**Client:** The target is the putative HTH-type transcriptional regulator YvdT from Oceanobacillus: MARISNKKELILESAYQIFKEKGLEDTRVSQIVKKAGIAQGTFYLYYNSKMDVLPDLAQQIISNYTQYLTEHGDIEAGLDANLRLAIDRIFEVNQEDRTIPSIVYAGITRSGDIDKWKVIYRPLYDLIADYLKAAKANGEIREDIHPDYYSEFVISLIESTARGLILFQHSPEEVEKYKEELSSFILNAVSWTPIKVI

The starting nanobody, numbered sequentially along its chain, is: QLQLVESGGGLVQPGGSLRLSCAASGFFIYFFTMAWVRQPHGKGLEYIATISFLSSEKWYSDSVKGRFTISRDNAKNTLYLQMNSLKPEDTAMYYCARLNPDGGTFEIDYKGQGTQVTVSS

Predicted complex (target, then binder):
């Protein structure tokens, strides 16, 4: 039987499985390398610690959102349709495995490589910004919207809501209501006359 | 109950095409490295294509590279293999498999019952 042995991929999937089984805090490098069937020294060729694995796992998760929206989204379908698609995808991934939000937030906040998270999210923010730019050009939303700022707000709000639903274990019906209310909240925020902030 | 159910096999002439499907239940395929493997009659299993967990990273064996395409549809929880320019040497039982890291490589964790592909004049 032919072997498939990309060492980085073995480490990443092994780490993910151990994080899922034991949680981030209780995971040790020795458990990851045992699962992957590699020497501990091989792990350290790629990563300095278990925490350094998290940005690469987050990269895979976040880039998959971008790829999904690129494949299934349609900039001509309008902001509402593309926003609902983003909400549906991000909620789906976070609901299927509660390890996902832990990996993303720990990878951003605890790894110590803050510049790496900017690289991870940039393509996703840019895609959402493109939806907003198209909506603005078509008169769908207000002329004073700043797409580069609002794309970050939109994604942060979606991810934060998805995480909150896991913590409180809402029913499928409640989850659908949250999706509807979140979509309405965002759309109203960009279609209404701005309130003057002092 | 974990299940992998392959379909889409059959008899096809050389140069023809087939699309294999694998319906998964009991787990979400996005979270696992998935593979197509094949077994010619009286021979061992051969890995022919993989698609990585959480991503769209793909690998192909040299015997199928450029002719076969692995893909998945996460909404349908279904893995696909598009097979083009089929050759008699592609005749085999084709299996959908879930992989797991083990022993310095990816090993089969679960395998379906398979679907027969026969390429013949």
């Amino acid at each position: 039987m032919a072997r498939i042995s990309n060492k980085k991929e073995l480490i990443l999937e092994s780490a993910y499985q151990i994080f899922k089984e034991k949680g981030l805090e209780d995971t040790r490098v020795s458990q990851i390398v045992k699962k992957a069937g590699i020497a501990q020294g091989t792990f350290y060729l790629y990563y300095n610690s278990k925490m350094d694995v998290l940005p690469d796992l987050a990269q895979q998760i976040i880039s998959n959102y971008t790829q999904y929206l690129t494949e299934h989204g349609d900039i001509e379908a309008g902001l509402d349709a593309n926003l609902r698609l983003a909400i549906d995808r991000i909620f789906e991934v976070n609901q299927e495995d509660r390890t996902i939000p832990s990996i993303v937030y720990a990878g951003i906040t605890r790894s110590g490589d803050i510049d790496k998270w900017k690289v991870i999210y940039r393509p996703l923010y840019d895609l959402i910004a493109d939806y907003l730019k198209a909506a603005k050009a078509n008169g769908e939303i207000r002329e004073d919207i700043h797409p580069d700022y609002y794309s970050e707000f939109v994604i942060s709000l979606i991810e934060s809501t998805a995480r909150g639903l896991i913590l409180f274990q809402h029913s499928p019906e409640e989850v659908e209501k949250y999706k509807e209310e979140l979509s309405s909240f965002i759309l109203n925020a960009v279609s209404w006359t701005p309130i003057k902030v002092i | 109950q974990l299940q992998l159910v392959e379909s889409g096999g059959g008899l096809v002439q050389p140069g023809g095409s087939l699309r294999l499907s694998c319906a998964a239940s009991g787990f979400f395929i996005y979270f696992f490295t998935m593979a197509w493997v094949r077994q010619p009659h009286g021979k061992g299993l051969e890995y022919i294509a993989t698609i990585s967990f959480l991503s769209s990273e793909k690998w192909y064996s040299d015997s199928v590279k450029g002719r076969f395409t692995i893909s998945r549809d996460n909404a349908k929880n279904t893995l696909y293999l598009q097979m083009n320019s089929l050759k008699p040497e592609d005749t085999a039982m084709y299996y959908c498999a879930r992989l797991n890291p083990d022993g310095g490589t990816f090993e089969i964790d679960y395998k379906g019952q398979g679907t027969q592909v026969t390429v013949s004049s």

**Consultant:** Every structure and binding effect discussed here is a computational prediction, not a measurement.

**Client:** What does F53E do to the nanobody?

**Consultant:** F53 rests against the target's L12, E13, Y16 and L57. Glutamate is predicted to weaken binding greatly. No reliable pose emerges, probably because a negative charge replaces a ring in a largely hydrophobic site beside the acidic E13.

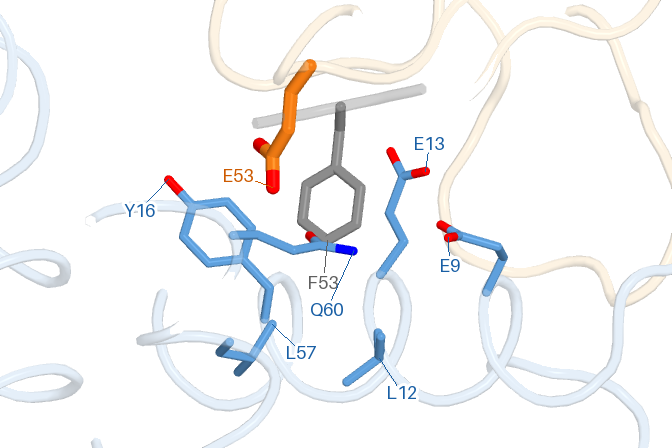
F53E is overlaid on the earlier pose near target E9, L12, E13, Y16, L57 and Q60, with the old side chain gray, the new orange and target residues blue. In every panel, a dashed line is a polar contact in that particular model; a bond that most other predictions lack is treated as absent in the text.

**Client:** What about F31V with S55G?

**Consultant:** F31 touches target Y16 and I100, while S55 has no steady partner. The pair is predicted to improve binding and enters the running best. V31 keeps Y16, G55 grazes target E9, and binder L54 gains target L12. Smaller residues may let the loops settle closer, but neither substitution can take sole credit.

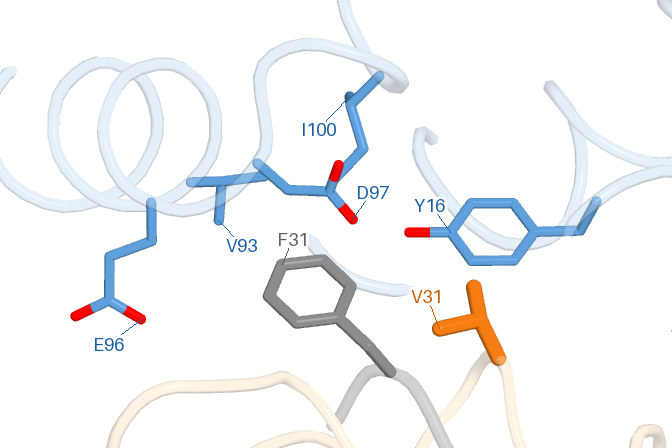
F31V is shown with target Y16, V93, E96, D97 and I100.

**Client:** And G55A on that design?

**Consultant:** G55 only brushes target E9. Alanine is predicted to impair binding, so glycine stays. A55 makes no lasting contact, and the loop may prefer a backbone shape that glycine adopts more easily.

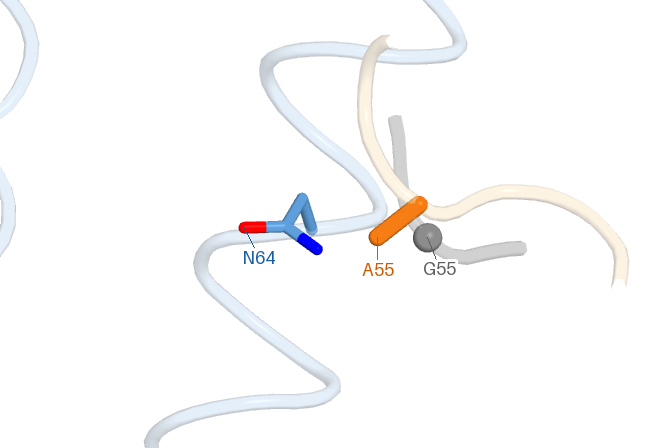
G55A appears near target N64, with the old binder overlaid on the new pose.

**Client:** How does F28M fare?

**Consultant:** F28 lies across target R89, E92, V93 and E96. This step is predicted to weaken binding. Methionine merely skims E96, suggesting that a flat ring covers this helix better than a flexible chain.

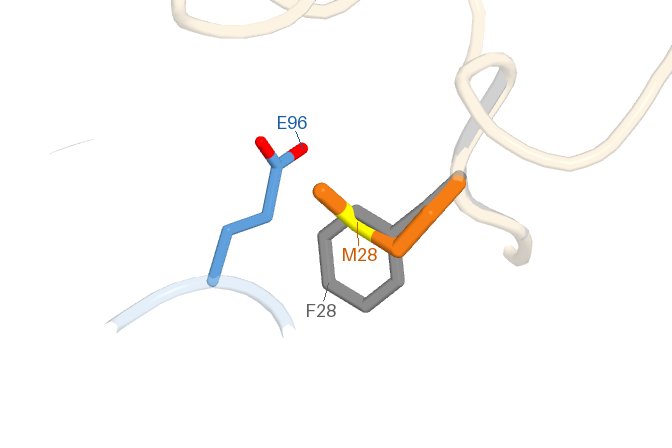
F28M appears beside target E96, with the old binder overlaid on the new pose.

**Client:** What happens with S52R?

**Consultant:** S52 touches target I4 and hydrogen-bonds to E9. Arginine is predicted to impair binding. It forms a salt bridge with E9, but the pose shifts, gaining some contacts while binder F28, Y30 and T50 lose others. Its bulk probably forces the rearrangement.

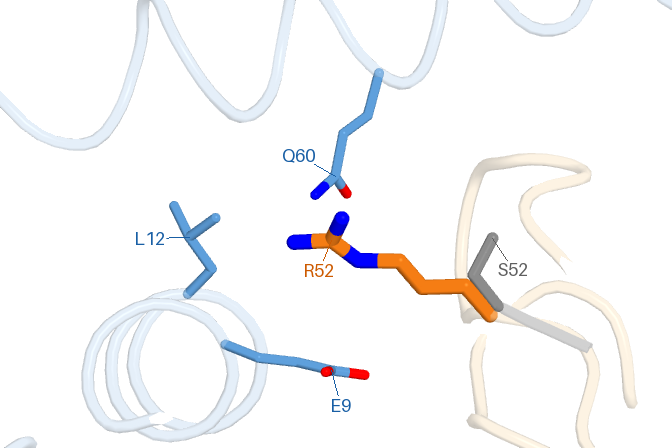
S52R appears with target E9, L12 and Q60, with the old binder overlaid on the new pose.

**Client:** And P101N, in the third binding loop?

**Consultant:** P101 contacts target E13 and K35, with a backbone hydrogen bond to K35. The substitution is predicted to strengthen binding greatly and joins the running best. Asparagine keeps that bond, rests against target A36 and bonds to its backbone, while binder T33 gains target I4. The amide seems well suited to the exposed backbone at this helix end.

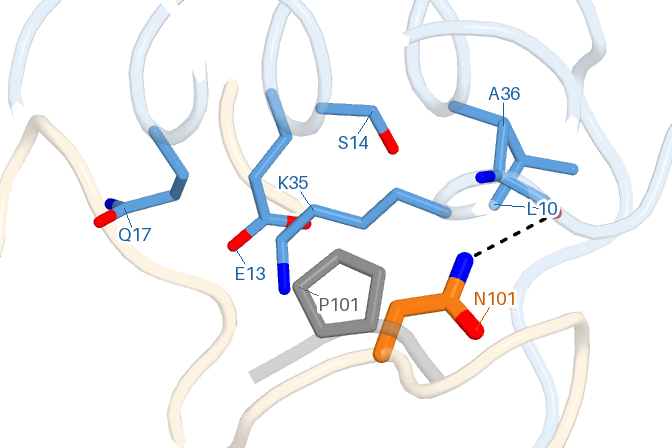
P101N is shown among target L10, E13, S14, Q17, K35 and A36.

**Client:** What does T33K do from there?

**Consultant:** T33 touches target I4 and hydrogen-bonds to E13 through both backbone and side chain. Lysine is predicted to impair binding severely. The model finds no dependable pose; despite its complementary charge, lysine is probably too long for the space.

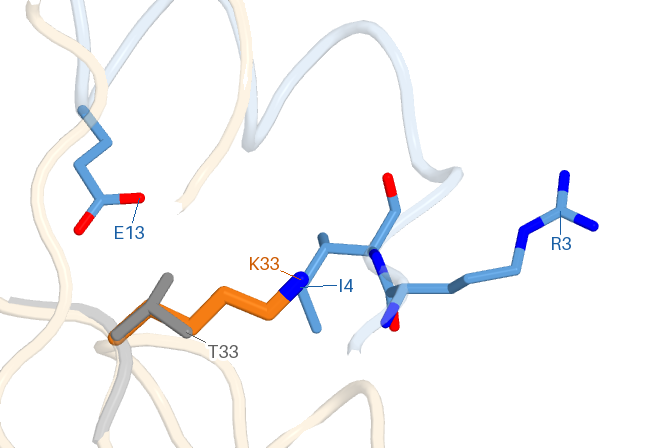
T33K is overlaid on the earlier pose near target R3, I4 and E13.

**Client:** How about S52T?

**Consultant:** Serine contacts target I4 and bonds to E9. Threonine is predicted to weaken binding sharply. It keeps those contacts, and binder V31 gains a backbone bond to target Q17, but binder T33 loses I4 and F53 loses its backbone bond to E9. The added methyl may displace its neighbors.

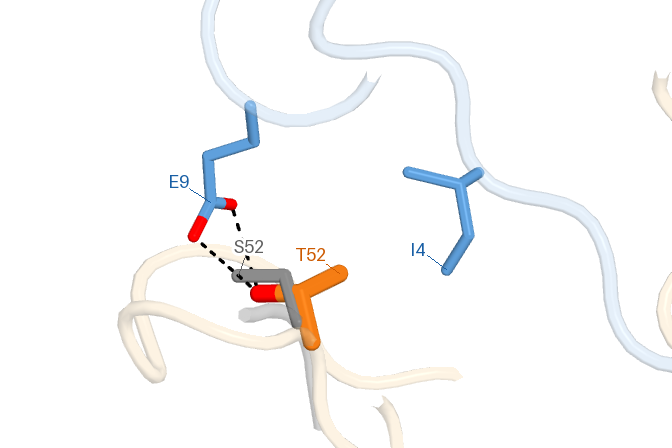
S52T is shown with target I4 and E9.

**Client:** What about Y30W together with G104Y?

**Consultant:** Y30 lies against target Q60, I61 and N64, with a backbone bond to Q60; G104 grazes target K35, A36 and G37. Together, the substitutions are predicted to impair binding greatly. No trustworthy pose results. Either larger side chain could cause crowding, and this step cannot separate them.

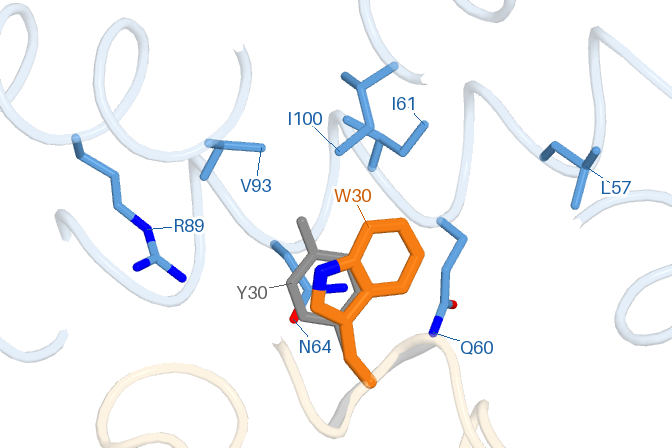
Y30W is overlaid on the earlier pose near target residues including Q60, I61 and N64.

**Client:** And G103D?

**Consultant:** G103 bonds backbone to backbone with target K35. Aspartate here is predicted to weaken binding substantially. The bond survives and a salt bridge to target K34 appears, but binder N101 no longer nestles against target A36. Losing glycine may distort the loop at a cost the charge pair cannot repay.

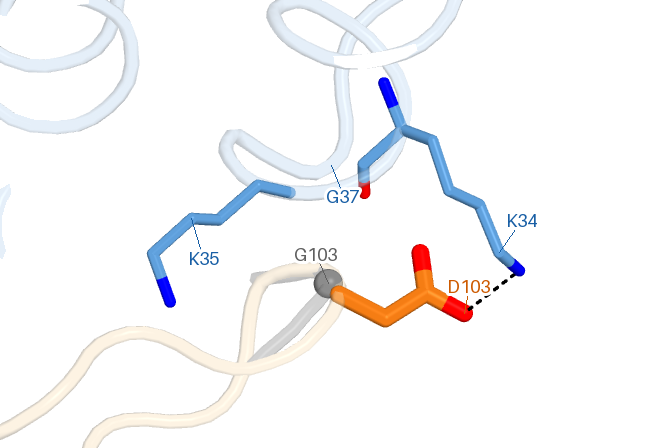
G103D is shown beside target K34, K35 and G37.

**Client:** What about its neighbor, G104D?

**Consultant:** G104 lightly touches target K35, A36 and G37. This substitution is predicted to impair binding severely, leaving no reliable pose. As the variant carrying tyrosine here behaves similarly, the position may have little room for a side chain.

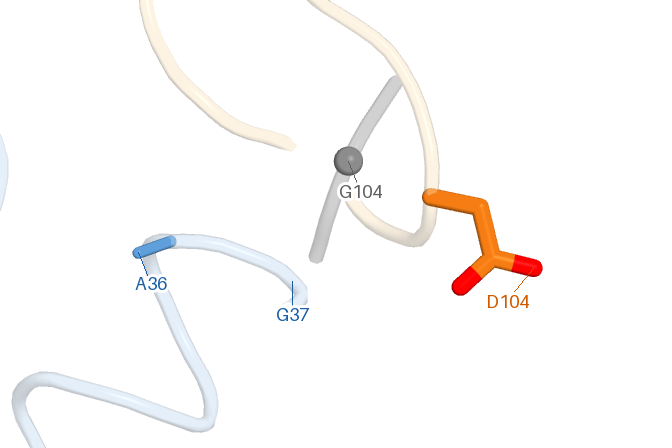
G104D is overlaid on the earlier pose beside target A36 and G37.

**Client:** What does F27G do?

**Consultant:** F27 scarcely reaches target E96. Removing its ring is predicted to weaken binding. Glycine still brushes E96 and binder F28 gains target R89, but binder Y30, F53 and L54 lose contacts. The ring may support the loop's shape.

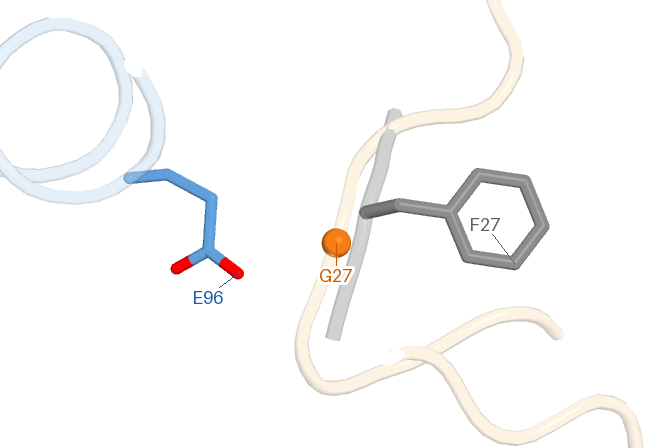
F27G is shown near target E96.

**Client:** How does T33A compare with the running best?

**Consultant:** T33 leans on target I4 and bonds to E13. Alanine is predicted to weaken binding greatly. It hardly reaches I4 and loses the E13 bonds, while other contacts rearrange. Taken with lysine, this suggests a need for both threonine's compact shape and its hydroxyl.

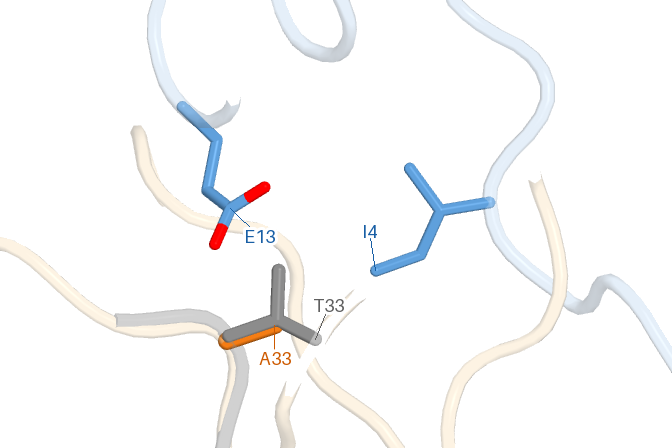
T33A is shown with target I4 and E13.

**Client:** And F28N with F106Y?

**Consultant:** F28 covers target E92, V93 and E96, and F106 meets target I4 and L10. The combination is predicted to impair binding heavily and yields no convincing pose. Losing the ring at 28, adding a hydroxyl near hydrophobic residues, or both could be responsible.

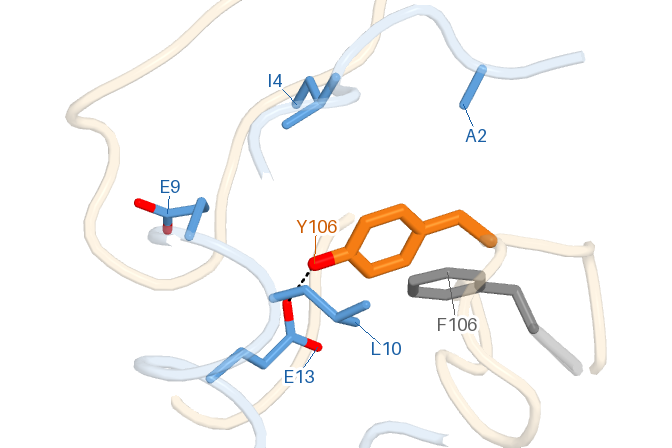
F106Y is shown among target A2, I4, E9, L10 and E13.

**Client:** What comes of N101R?

**Consultant:** N101 hydrogen-bonds to target K35 and A36 and sits against A36. Swapping in arginine is predicted to weaken binding sharply. It touches target L10, K35 and A36 and keeps the K35 bond, but loses the bond to A36, while binder N100 loses its own to K35. A short, well-placed amide apparently matters more than reach.

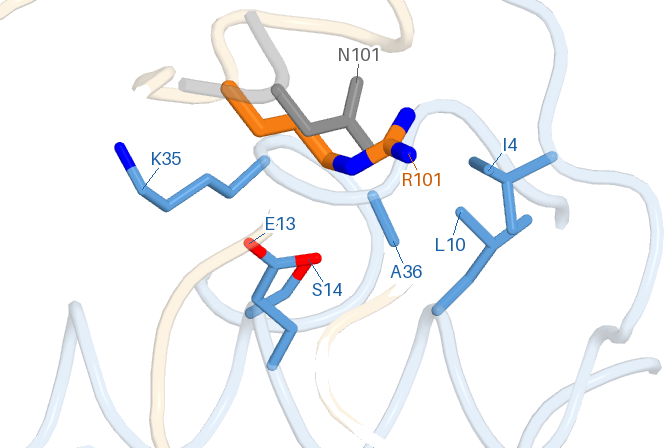
N101R is shown among target I4, L10, E13, S14, K35 and A36.

**Client:** What about V31L?

**Consultant:** V31 rests on target Y16. Leucine is predicted to strengthen binding and is carried into the running best. It keeps Y16, while binder F28 gains target R89 and binder F53 gains target Q60. The longer aliphatic chain may seat the neighboring rings better.

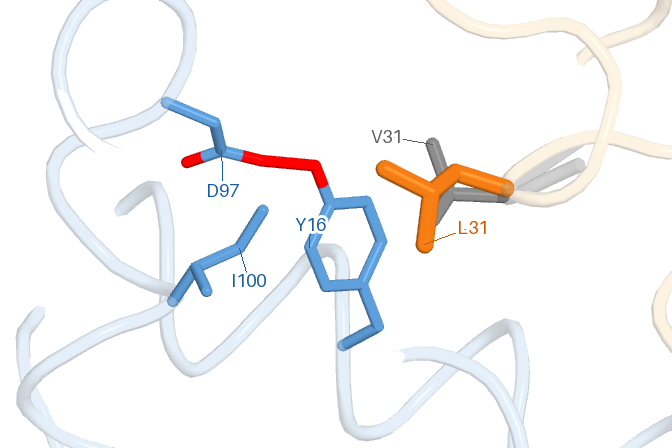
V31L is shown with target Y16, D97 and I100.

**Client:** And S52T with L31 in place?

**Consultant:** S52 still touches target I4 and bonds to E9. Threonine is again predicted to impair binding, though less severely. It retains both partners, so the contacts do not explain the difference.

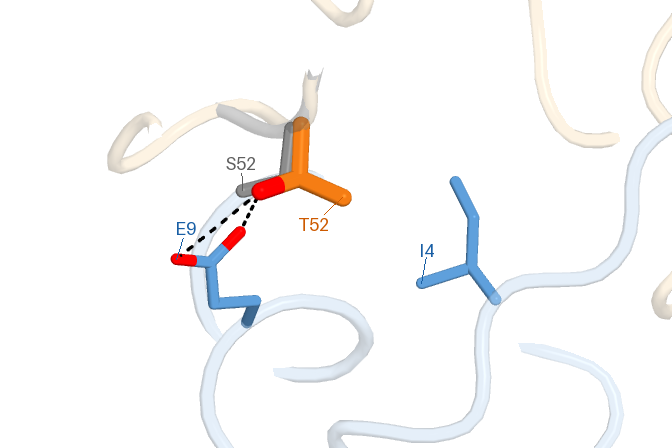
S52T is shown beside target I4 and E9.

**Client:** Which design ranks highest overall?

**Consultant:** The one carrying F31L, S55G and P101N relative to the start, a combination predicted to improve binding greatly: QLQLVESGGGLVQPGGSLRLSCAASGFFIYLFTMAWVRQPHGKGLEYIATISFLGSEKWYSDSVKGRFTISRDNAKNTLYLQMNSLKPEDTAMYYCARLNNDGGTFEIDYKGQGTQVTVSS

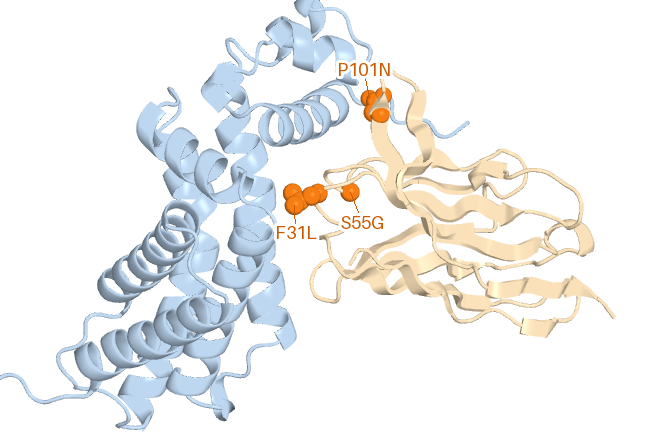
The final complex shows the target in pale blue and the binder in pale orange, with side chains that differ from the start as orange spheres.

**Client:** What does this target want from a binder?

**Consultant:** The predictions favor hydrophobic cover for the target's helices: binder F53 against target L12, Y16 and L57, binder F28 across target R89 to E96, and leucine at 31 on target Y16. Binder Y30 and F106 also supply aromatic contacts, though neither is varied alone.

They also favor compact hydrogen-bonding side chains: binder T33 for target E13, binder S52 for target E9, and binder N101 for the backbone of target A36. Glycine is preferred at binder positions 55, 103 and 104, and phenylalanine at 27, even where direct contact is light. The predictions argue against removing the rings at 27, 28 and 53, enlarging S52, or putting charges into closely fitted positions, even when a salt bridge can form.